# Mutating a minibinder against a putative transcriptional regulator

The target was a putative transcriptional regulator: MNNTIREIIKNKNLKTIEVIRKVGVAKSYFYDVMNGASIPSLQIARRISDELEVPLDELFPEETFETRN

The starting minibinder was: SKKEKLKLLKKLFKKILKEDSFPEHKELASDIFYDVVPDDDIESQKKFANLIKAAKKPSPEGRKETKKLLIELIDIVDKKINQ

Modelled complex:
């Protein structure tokens, strides 16, 4: 799965470990997502979007997350 | 230290290769890998992600790819130890 997480972190001069801490997920899980080895839940994808201040469709342009109540 | 963690990772990858046991050790291997391999080492990061994906495949092709990627990752780690 292609995503723009790594590029956004680099471009905003952020520290990956601080992003992980603020999103509130395990370090290995975040890297799995960032490297395209796992697809995150909608909830986690939104947390990443909020923390990085980038719309979800720009972070995960090839993914459609279903919205559920 | 970083070098000690690299040696541990090499040993763990060799154990995983011998035992075909990546799922049992994935979390420990990931924790060490992401601690010692820089985010901008794209080739190494991509190869580890491919290992994770290959290990999820229950086919002979998946097992073959898993072993190939482990051998390549062991070589990468060994080179980092000897720098």
């Amino acid at each position: 799965m292609n995503n723009t997480i790594r590029e956004i972190i680099k471009n905003k001069n952020l520290k990956t470990i601080e992003v992980i801490r603020k999103v509130g997920v395990a370090k290995s899980y975040f890297y799995d997502v960032m490297n395209g080895a796992s697809i995150p839940s909608l909830q986690i994808a939104r947390r990443i979007s909020d923390e990085l201040e980038v719309p979800l469709d720009e972070l995960f342009p090839e993914e459609t997350f279903e919205t559920r109540n | 230290s970083k070098k000690e963690k690299l040696k541990l990772l090499k040993k763990l990858f060799k154990k995983i290769l011998k035992e075909d046991s990546f799922p049992e050790h994935k979390e420990l291997a990931s924790d060490i890998f992401y601690d010692v391999v820089p985010d901008d080492d794209i080739e190494s990061q991509k190869k580890f992600a491919n290992l994770i994906k290959a290990a999820k495949k229950p086919s002979p092709e998946g097992r073959k790819e898993t072993k190939k990627l482990l051998i390549e990752l062991i070589d990468i780690v060994d080179k980092k130890i000897n720098q």

Every structure and binding effect here was computed, and none was measured.

## E to V at position 27, Y to F at 34, D to L at 39, K to R at 53

In the starting binder, the first template, E27 hydrogen-bonded to target S28, Y34 to target D32, and D39 to target R6, T16 and Y31. Binder K53 rested against target A37. Together, the four mutations were predicted to impair binding severely. No reliable pose emerged, though removing three hydrogen-bonding groups was a plausible cause.

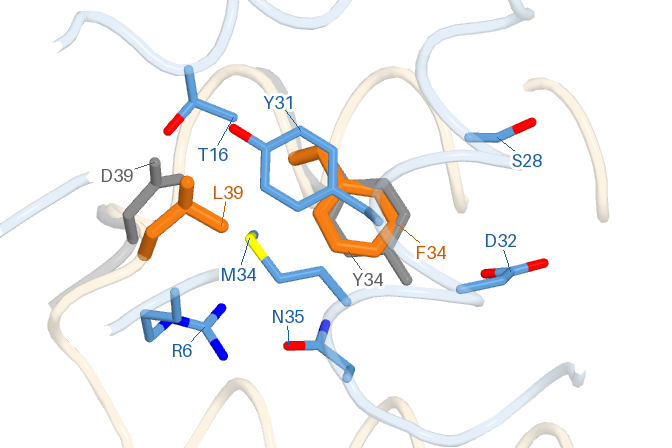
Y to F at 34 and D to L at 39 on the template pose, with old side chains gray, new ones orange, and target residues, including T16, Y31 and D32, blue. In every panel, a dashed line is a polar contact in that particular model; the description keeps to bonds found in a majority of the models.

## K to E at position 26, E to R at 27

This variant reversed two binder charges: K26 had formed a salt bridge with target D32, and E27 a hydrogen bond with target S28. Predicted binding was weaker. The new contacts were uncertain, but a glutamate facing target D32 may have turned attraction into repulsion.

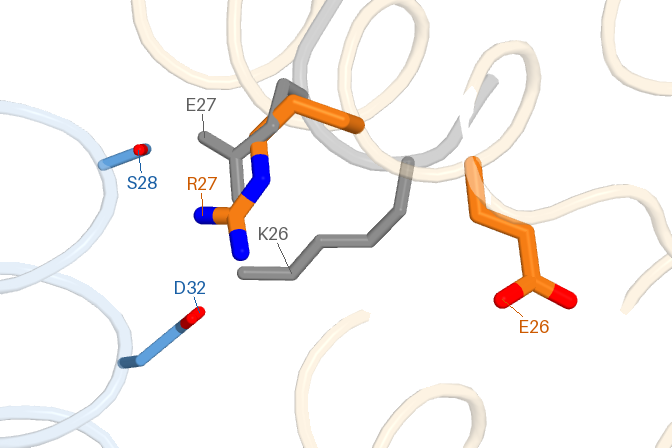
K to E at 26 and E to R at 27, beside target S28 and D32.

## D to K at position 31, Y to N at 34, D to L at 39, K to R at 56

Binder D31 had paired with target K27, binder Y34 and D39 both lay against target Y31, and binder K56 bonded to the backbone of target A37. The combination was predicted to be very harmful and could not be placed reliably. Like charges facing each other, a lost aromatic ring and missing hydrogen bonds could all have contributed.

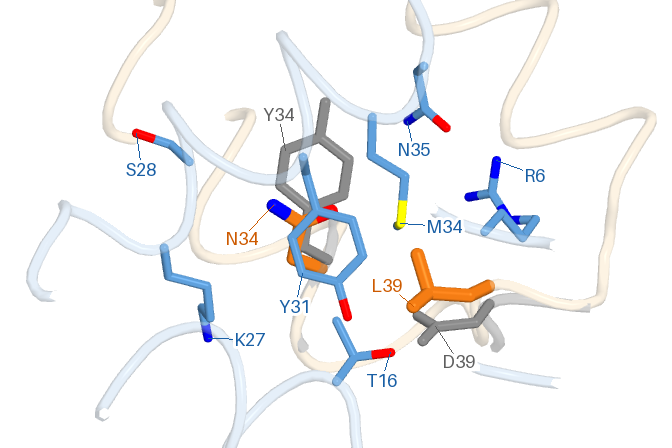
Y to N at 34 and D to L at 39 on the template pose, near target T16, S28 and Y31.

## Q to E at position 45, A to L at 49

Both original binder residues met target N35, Q45 through a hydrogen bond and A49 through close packing. Predicted binding was much weaker, with no dependable pose. Glutamate lacks glutamine's hydrogen-bond donor, and leucine may have needed more room than was available.

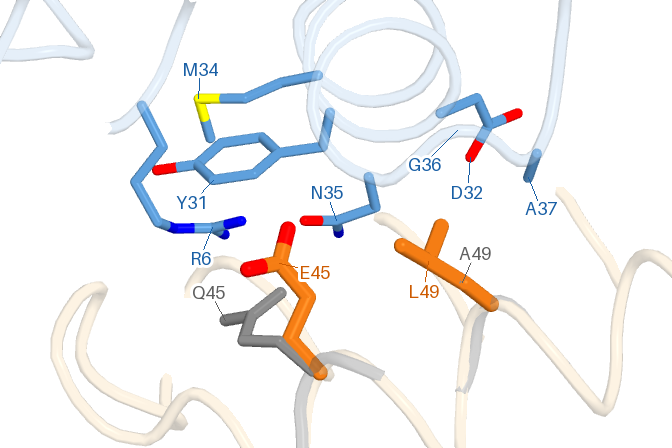
Q to E at 45 and A to L at 49 on the template pose, around target N35.

## E to Y at position 27, D to Y at 39

Tyrosines replaced binder E27, which bonded to target S28, and binder D39, the loop residue that engaged target R6, T16 and Y31. The pair was predicted to impair binding greatly. The geometry stayed unresolved, but a bulky ring probably could not reproduce aspartate's short-range polar contacts.

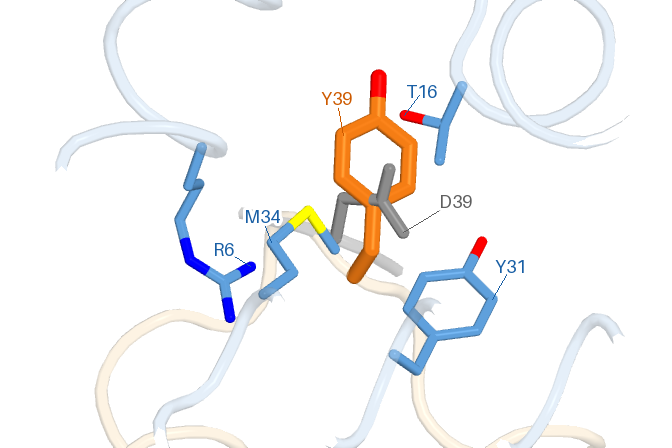
D to Y at 39, with target R6, T16, Y31 and M34.

## A to W at position 49, K to F at 56

Binder A49 had sat against target N35, while binder K56 donated a hydrogen bond to the backbone of target A37. Making both aromatic was predicted to be very harmful. No trustworthy pose showed why, although tryptophan may have crowded the interface, and a phenylalanine side chain cannot donate that bond.

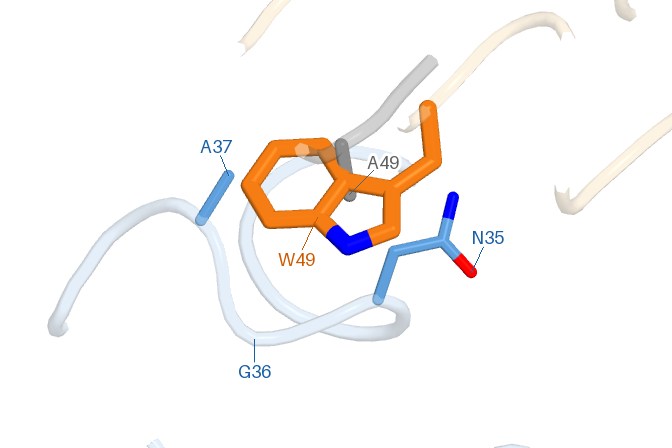
A to W at 49, beside target N35, G36 and A37.

## Q to H at position 45, K to R at 56

On the binder's third helix, Q45 had hydrogen-bonded to target N35, and K56 to the backbone of target A37. These mutations were predicted to improve binding greatly, and the variant became the template.

Both bonds survived. Binder H45 also packed against target Y31 and N35, while binder R56 gained a hydrogen bond to target S38. Histidine offers a flat ring with polar edges, and arginine spreads several donors across its tip, which probably let each do the old job and add another. Neither was tested alone, so the credit belonged to the pair.

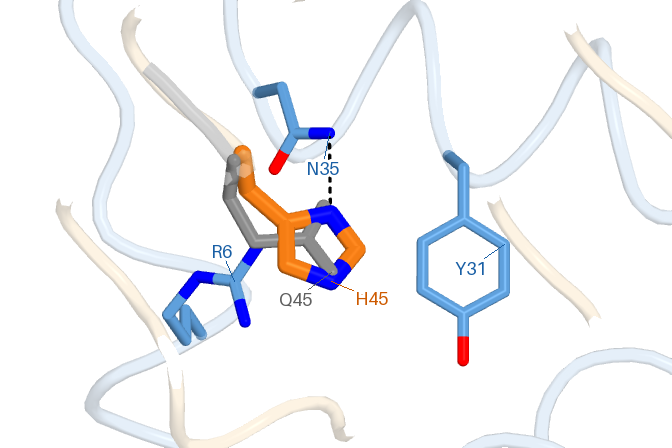
Q to H at 45, with target R6, Y31 and N35.

## K to Q at position 5, K to E at 11, F to K at 48, I to V at 52

Of these binder residues, only I52 had a steady contact, against target A37. The set was predicted to be helpful, and all four mutations were carried into the template.

Binder V52 touched both D32 and A37 on the target, while the other three still made no lasting contact. Elsewhere, binder K26 lost its salt bridge to target D32. The smaller valine may have let the helix settle more snugly, though indirect effects of the other mutations remained possible.

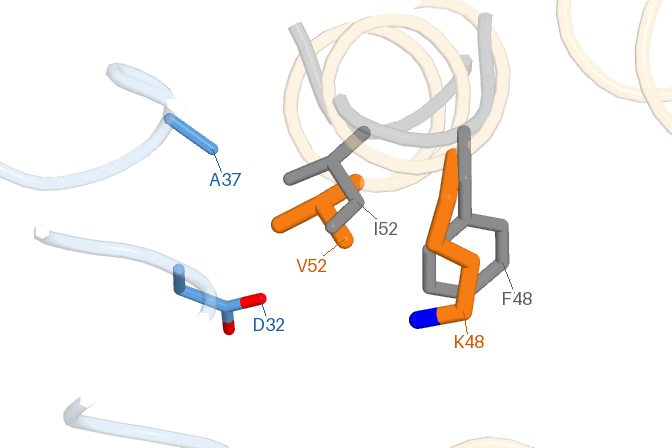
I to V at 52 and F to K at 48, with target D32 and A37.

## I to L at position 42, E to K at 65

Binder I42 had leaned on target R6, whereas E65, in the binder's fourth helix, had no regular partner on the target. Predicted binding was far weaker, and the pose was uncertain. Leucine's different branching or the charge reversal might have mattered, but the contacts did not explain so large a loss.

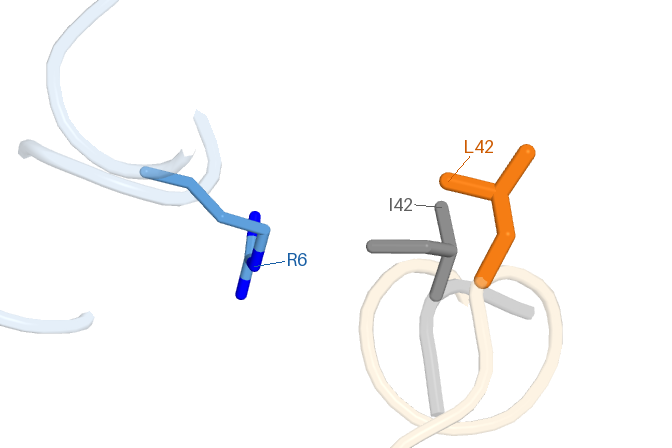
I to L at 42 on the template pose, next to target R6.

## H to W at position 45, R to V at 56

Binder H45 had contacted target Y31 and N35, and binder R56 had bonded to target A37 and S38. Replacing both was predicted to impair binding badly and left no convincing pose. Tryptophan may have been too large, and valine lacks both arginine's reach and its donors.

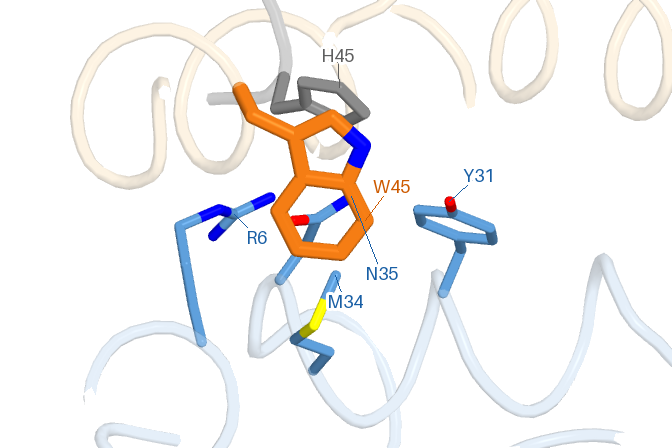
H to W at 45 on the template pose, among target R6, Y31, M34 and N35.

## Y to R at position 34, K to R at 53

Arginines replaced binder Y34, which lay against target S28 and Y31 while bonding to target D32, and binder K53, which touched target A37. This was predicted to be very harmful. The binder could not be positioned with confidence, but a flexible, charged chain was probably a poor substitute for the ring.

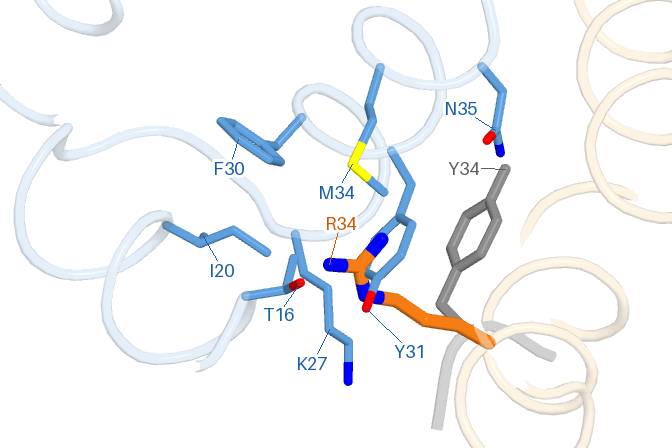
Y to R at 34 on the template pose, with target residues including K27, Y31 and N35.

## D to I at position 35, D to W at 39, A to M at 49, K to L at 53

In this template, binder D35 formed a salt bridge with target K27. Binder D39 held its bonds to target R6, T16 and Y31, while binder A49 and K53 touched target N35 and A37, respectively. With hydrophobic residues at all four positions, predicted binding was much weaker. No clear pose resulted, and the added nonpolar surface presumably could not compensate for the lost polar pairings.

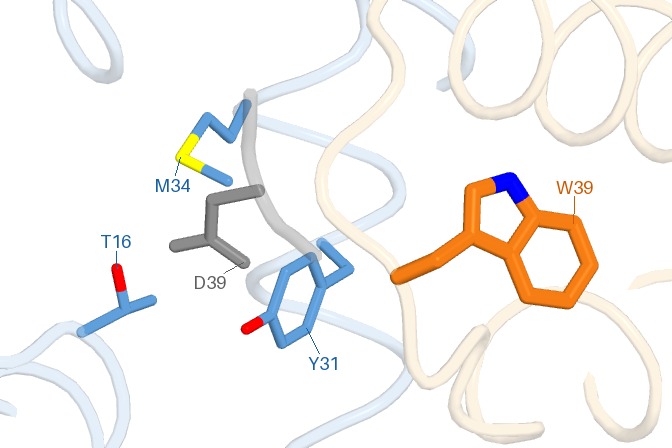
D to W at 39 on the template pose, near target T16, Y31 and M34.

## A to Y at position 49, V to P at 52, K to W at 53, R to Q at 56

These residues lined the binder's third helix and between them touched target D32, N35, A37 and S38. The mutations were predicted to impair binding sharply. New contacts could not be assigned, but proline may have disrupted the helix, and the two large rings may not have fitted.

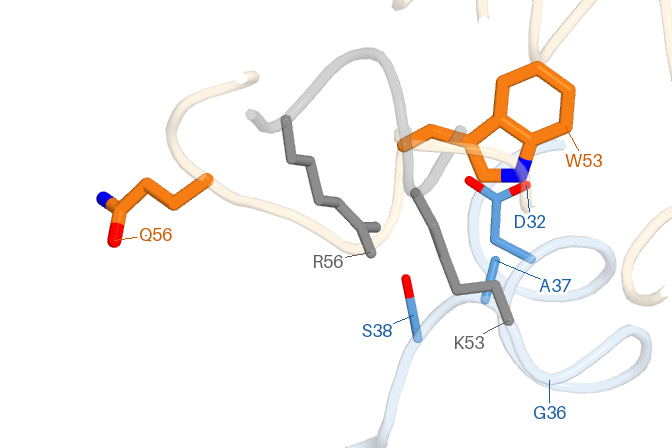
R to Q at 56 and K to W at 53 on the template pose, near target G36, A37 and S38.

## D to Y at position 31, Y to L at 34, I to V at 42, K to E at 53

Binder D31 had rested on target K27, Y34 on target S28 and Y31, I42 on target R6, and K53 on target A37. Changing all four was predicted to be highly harmful. Without a reliable pose the cause stayed open, with the loss of binder Y34's ring and hydroxyl one candidate.

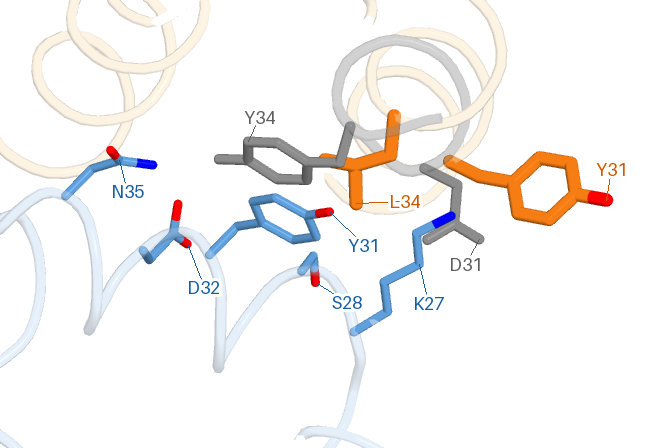
Y to L at 34 and D to Y at 31, near target K27, S28, Y31 and D32.

## Y to F at position 34, D to Y at 35

Binder Y34 had offered its hydroxyl to target D32, and binder D35 its negative charge to target K27. Predicted binding was far weaker for this variant.

Binder F34 still packed against target S28 and Y31 but lost the hydrogen bond, and binder Y35 only grazed target K27. Ring packing alone was apparently not enough, although the costs of the two lost polar interactions could not be separated.

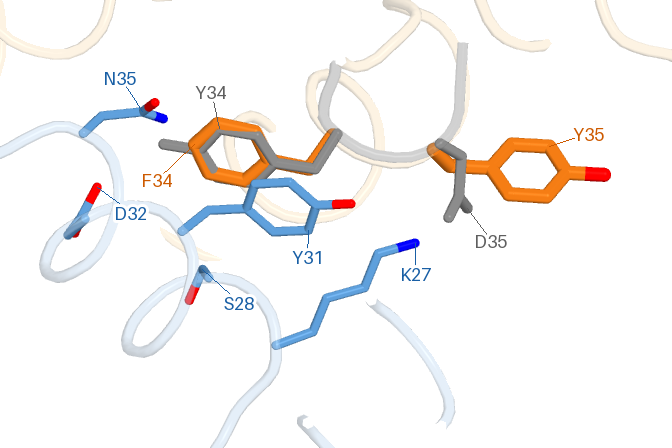
Y to F at 34 and D to Y at 35, facing target K27, S28, Y31 and D32.

## S to T at position 30, R to N at 56

Binder S30 had only brushed target S28, whereas binder R56 bonded to target S38 and the backbone of target A37. The pair was predicted to be very harmful.

Binder T30 kept the same marginal contact, binder N56 had no steady partner, and the pose shifted. Asparagine can donate hydrogen bonds, but it was probably too short to reach the target loop.

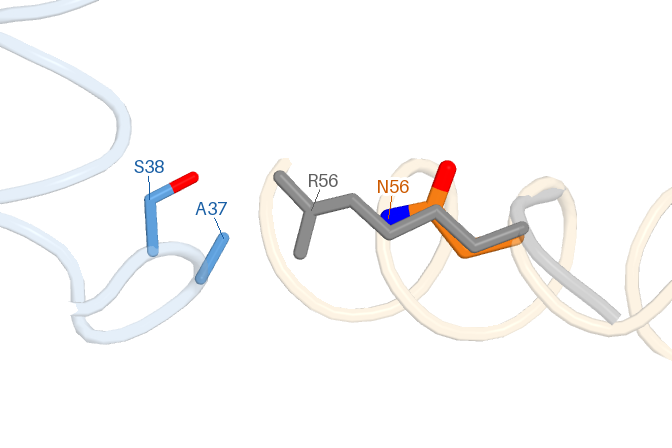
R to N at 56, with target A37 and S38.

## E to N at position 27, D to E at 31, Y to R at 34, R to W at 56

Binder E27 had skimmed target S28, and binder D31 lay against target K27. Binder Y34 and R56 supplied hydrogen bonds to target D32 and the target's A37–S38 loop, respectively. The mutations were predicted to impair binding heavily and gave no credible pose. Losing those last two side chains seemed the likeliest reason.

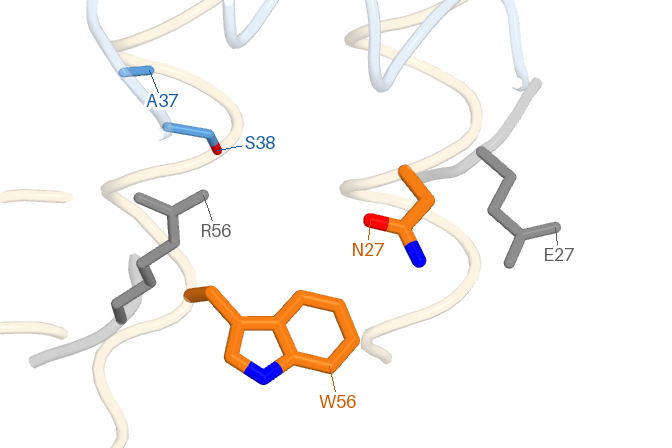
R to W at 56 and E to N at 27 on the template pose, with target A37 and S38.

## H to D at position 25, V to I at 52, K to V at 67, K to E at 79

This variant restored isoleucine at binder position 52, where valine had touched target D32 and A37, and changed three residues without steady target contacts. Predicted binding was much weaker.

Binder I52 reached only target A37, and the other three stayed out of contact. That fitted a preference for valine, but the accompanying mutations also made the binder more negative and may have affected its fold.

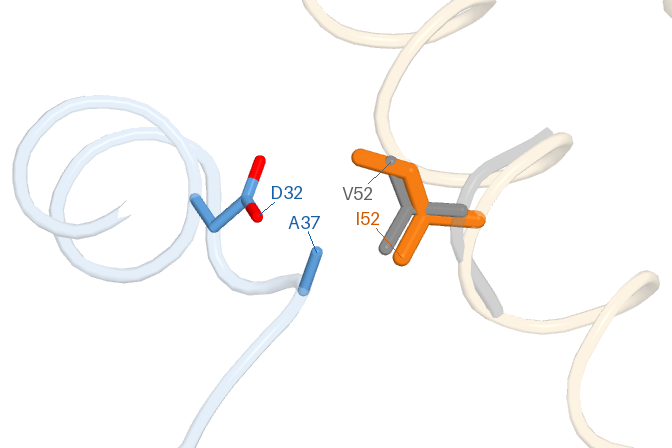
V to I at 52, beside target D32 and A37.

## E to D at position 27, S to E at 30, Y to E at 34, R to Y at 56

Binder E27 and S30 had made only glancing contact with target S28, while Y34 bonded to target D32 and R56 to target A37 and S38. The set was predicted to be strongly harmful. Its placement was unreliable, but the added acids may have repelled target D32, on top of the loss of the ring at 34 and the arginine at 56.

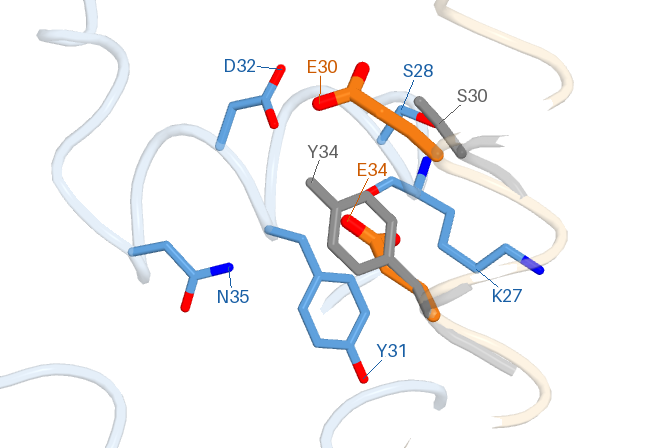
Y to E at 34 and S to E at 30 on the template pose, near target S28, Y31 and D32.

## The final design and what this target wants

The best design combined Q to H at position 45 and K to R at 56 with K to Q at 5, K to E at 11, F to K at 48 and I to V at 52. Its predicted binding was far stronger than the starting binder's, and its interface was modelled with confidence.

Final sequence: SKKEQLKLLKELFKKILKEDSFPEHKELASDIFYDVVPDDDIESHKKKANLVKAARKPSPEGRKETKKLLIELIDIVDKKINQ

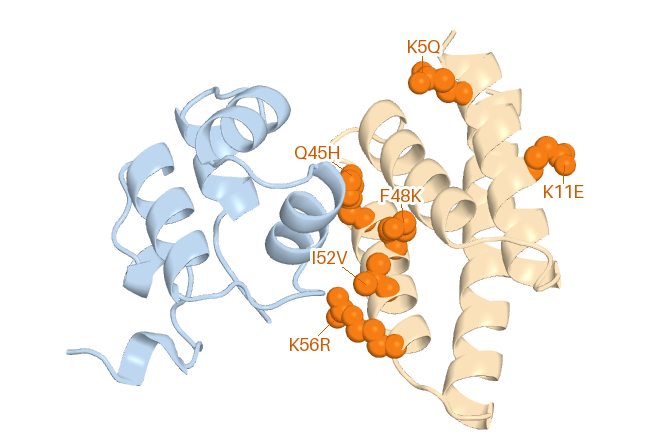
The final complex, with the target pale blue, the binder pale orange, and side chains that differ from the start as orange spheres.

On the binder's second helix, the predictions favored tyrosine at 34, packing on target S28 and Y31 and bonding to target D32, with aspartates at 31 and 35 beside target K27. In the following loop they favored keeping aspartate at 39, for its bonds to target R6, T16 and Y31.

On the third helix, they favored a polar ring, histidine, at 45 against target Y31 and N35, and a long donor, arginine, at 56 for target A37 and S38. Compact binder residues A49 and V52 fitted between them, while binder I42 and K53 rested on target R6 and A37, respectively.

The predictions disfavored replacing polar contacts with hydrophobic ones, enlarging binder position 49, shortening 56 or giving up the tyrosine at 34. Because every variant carried several mutations, each of these single-position preferences remained an inference.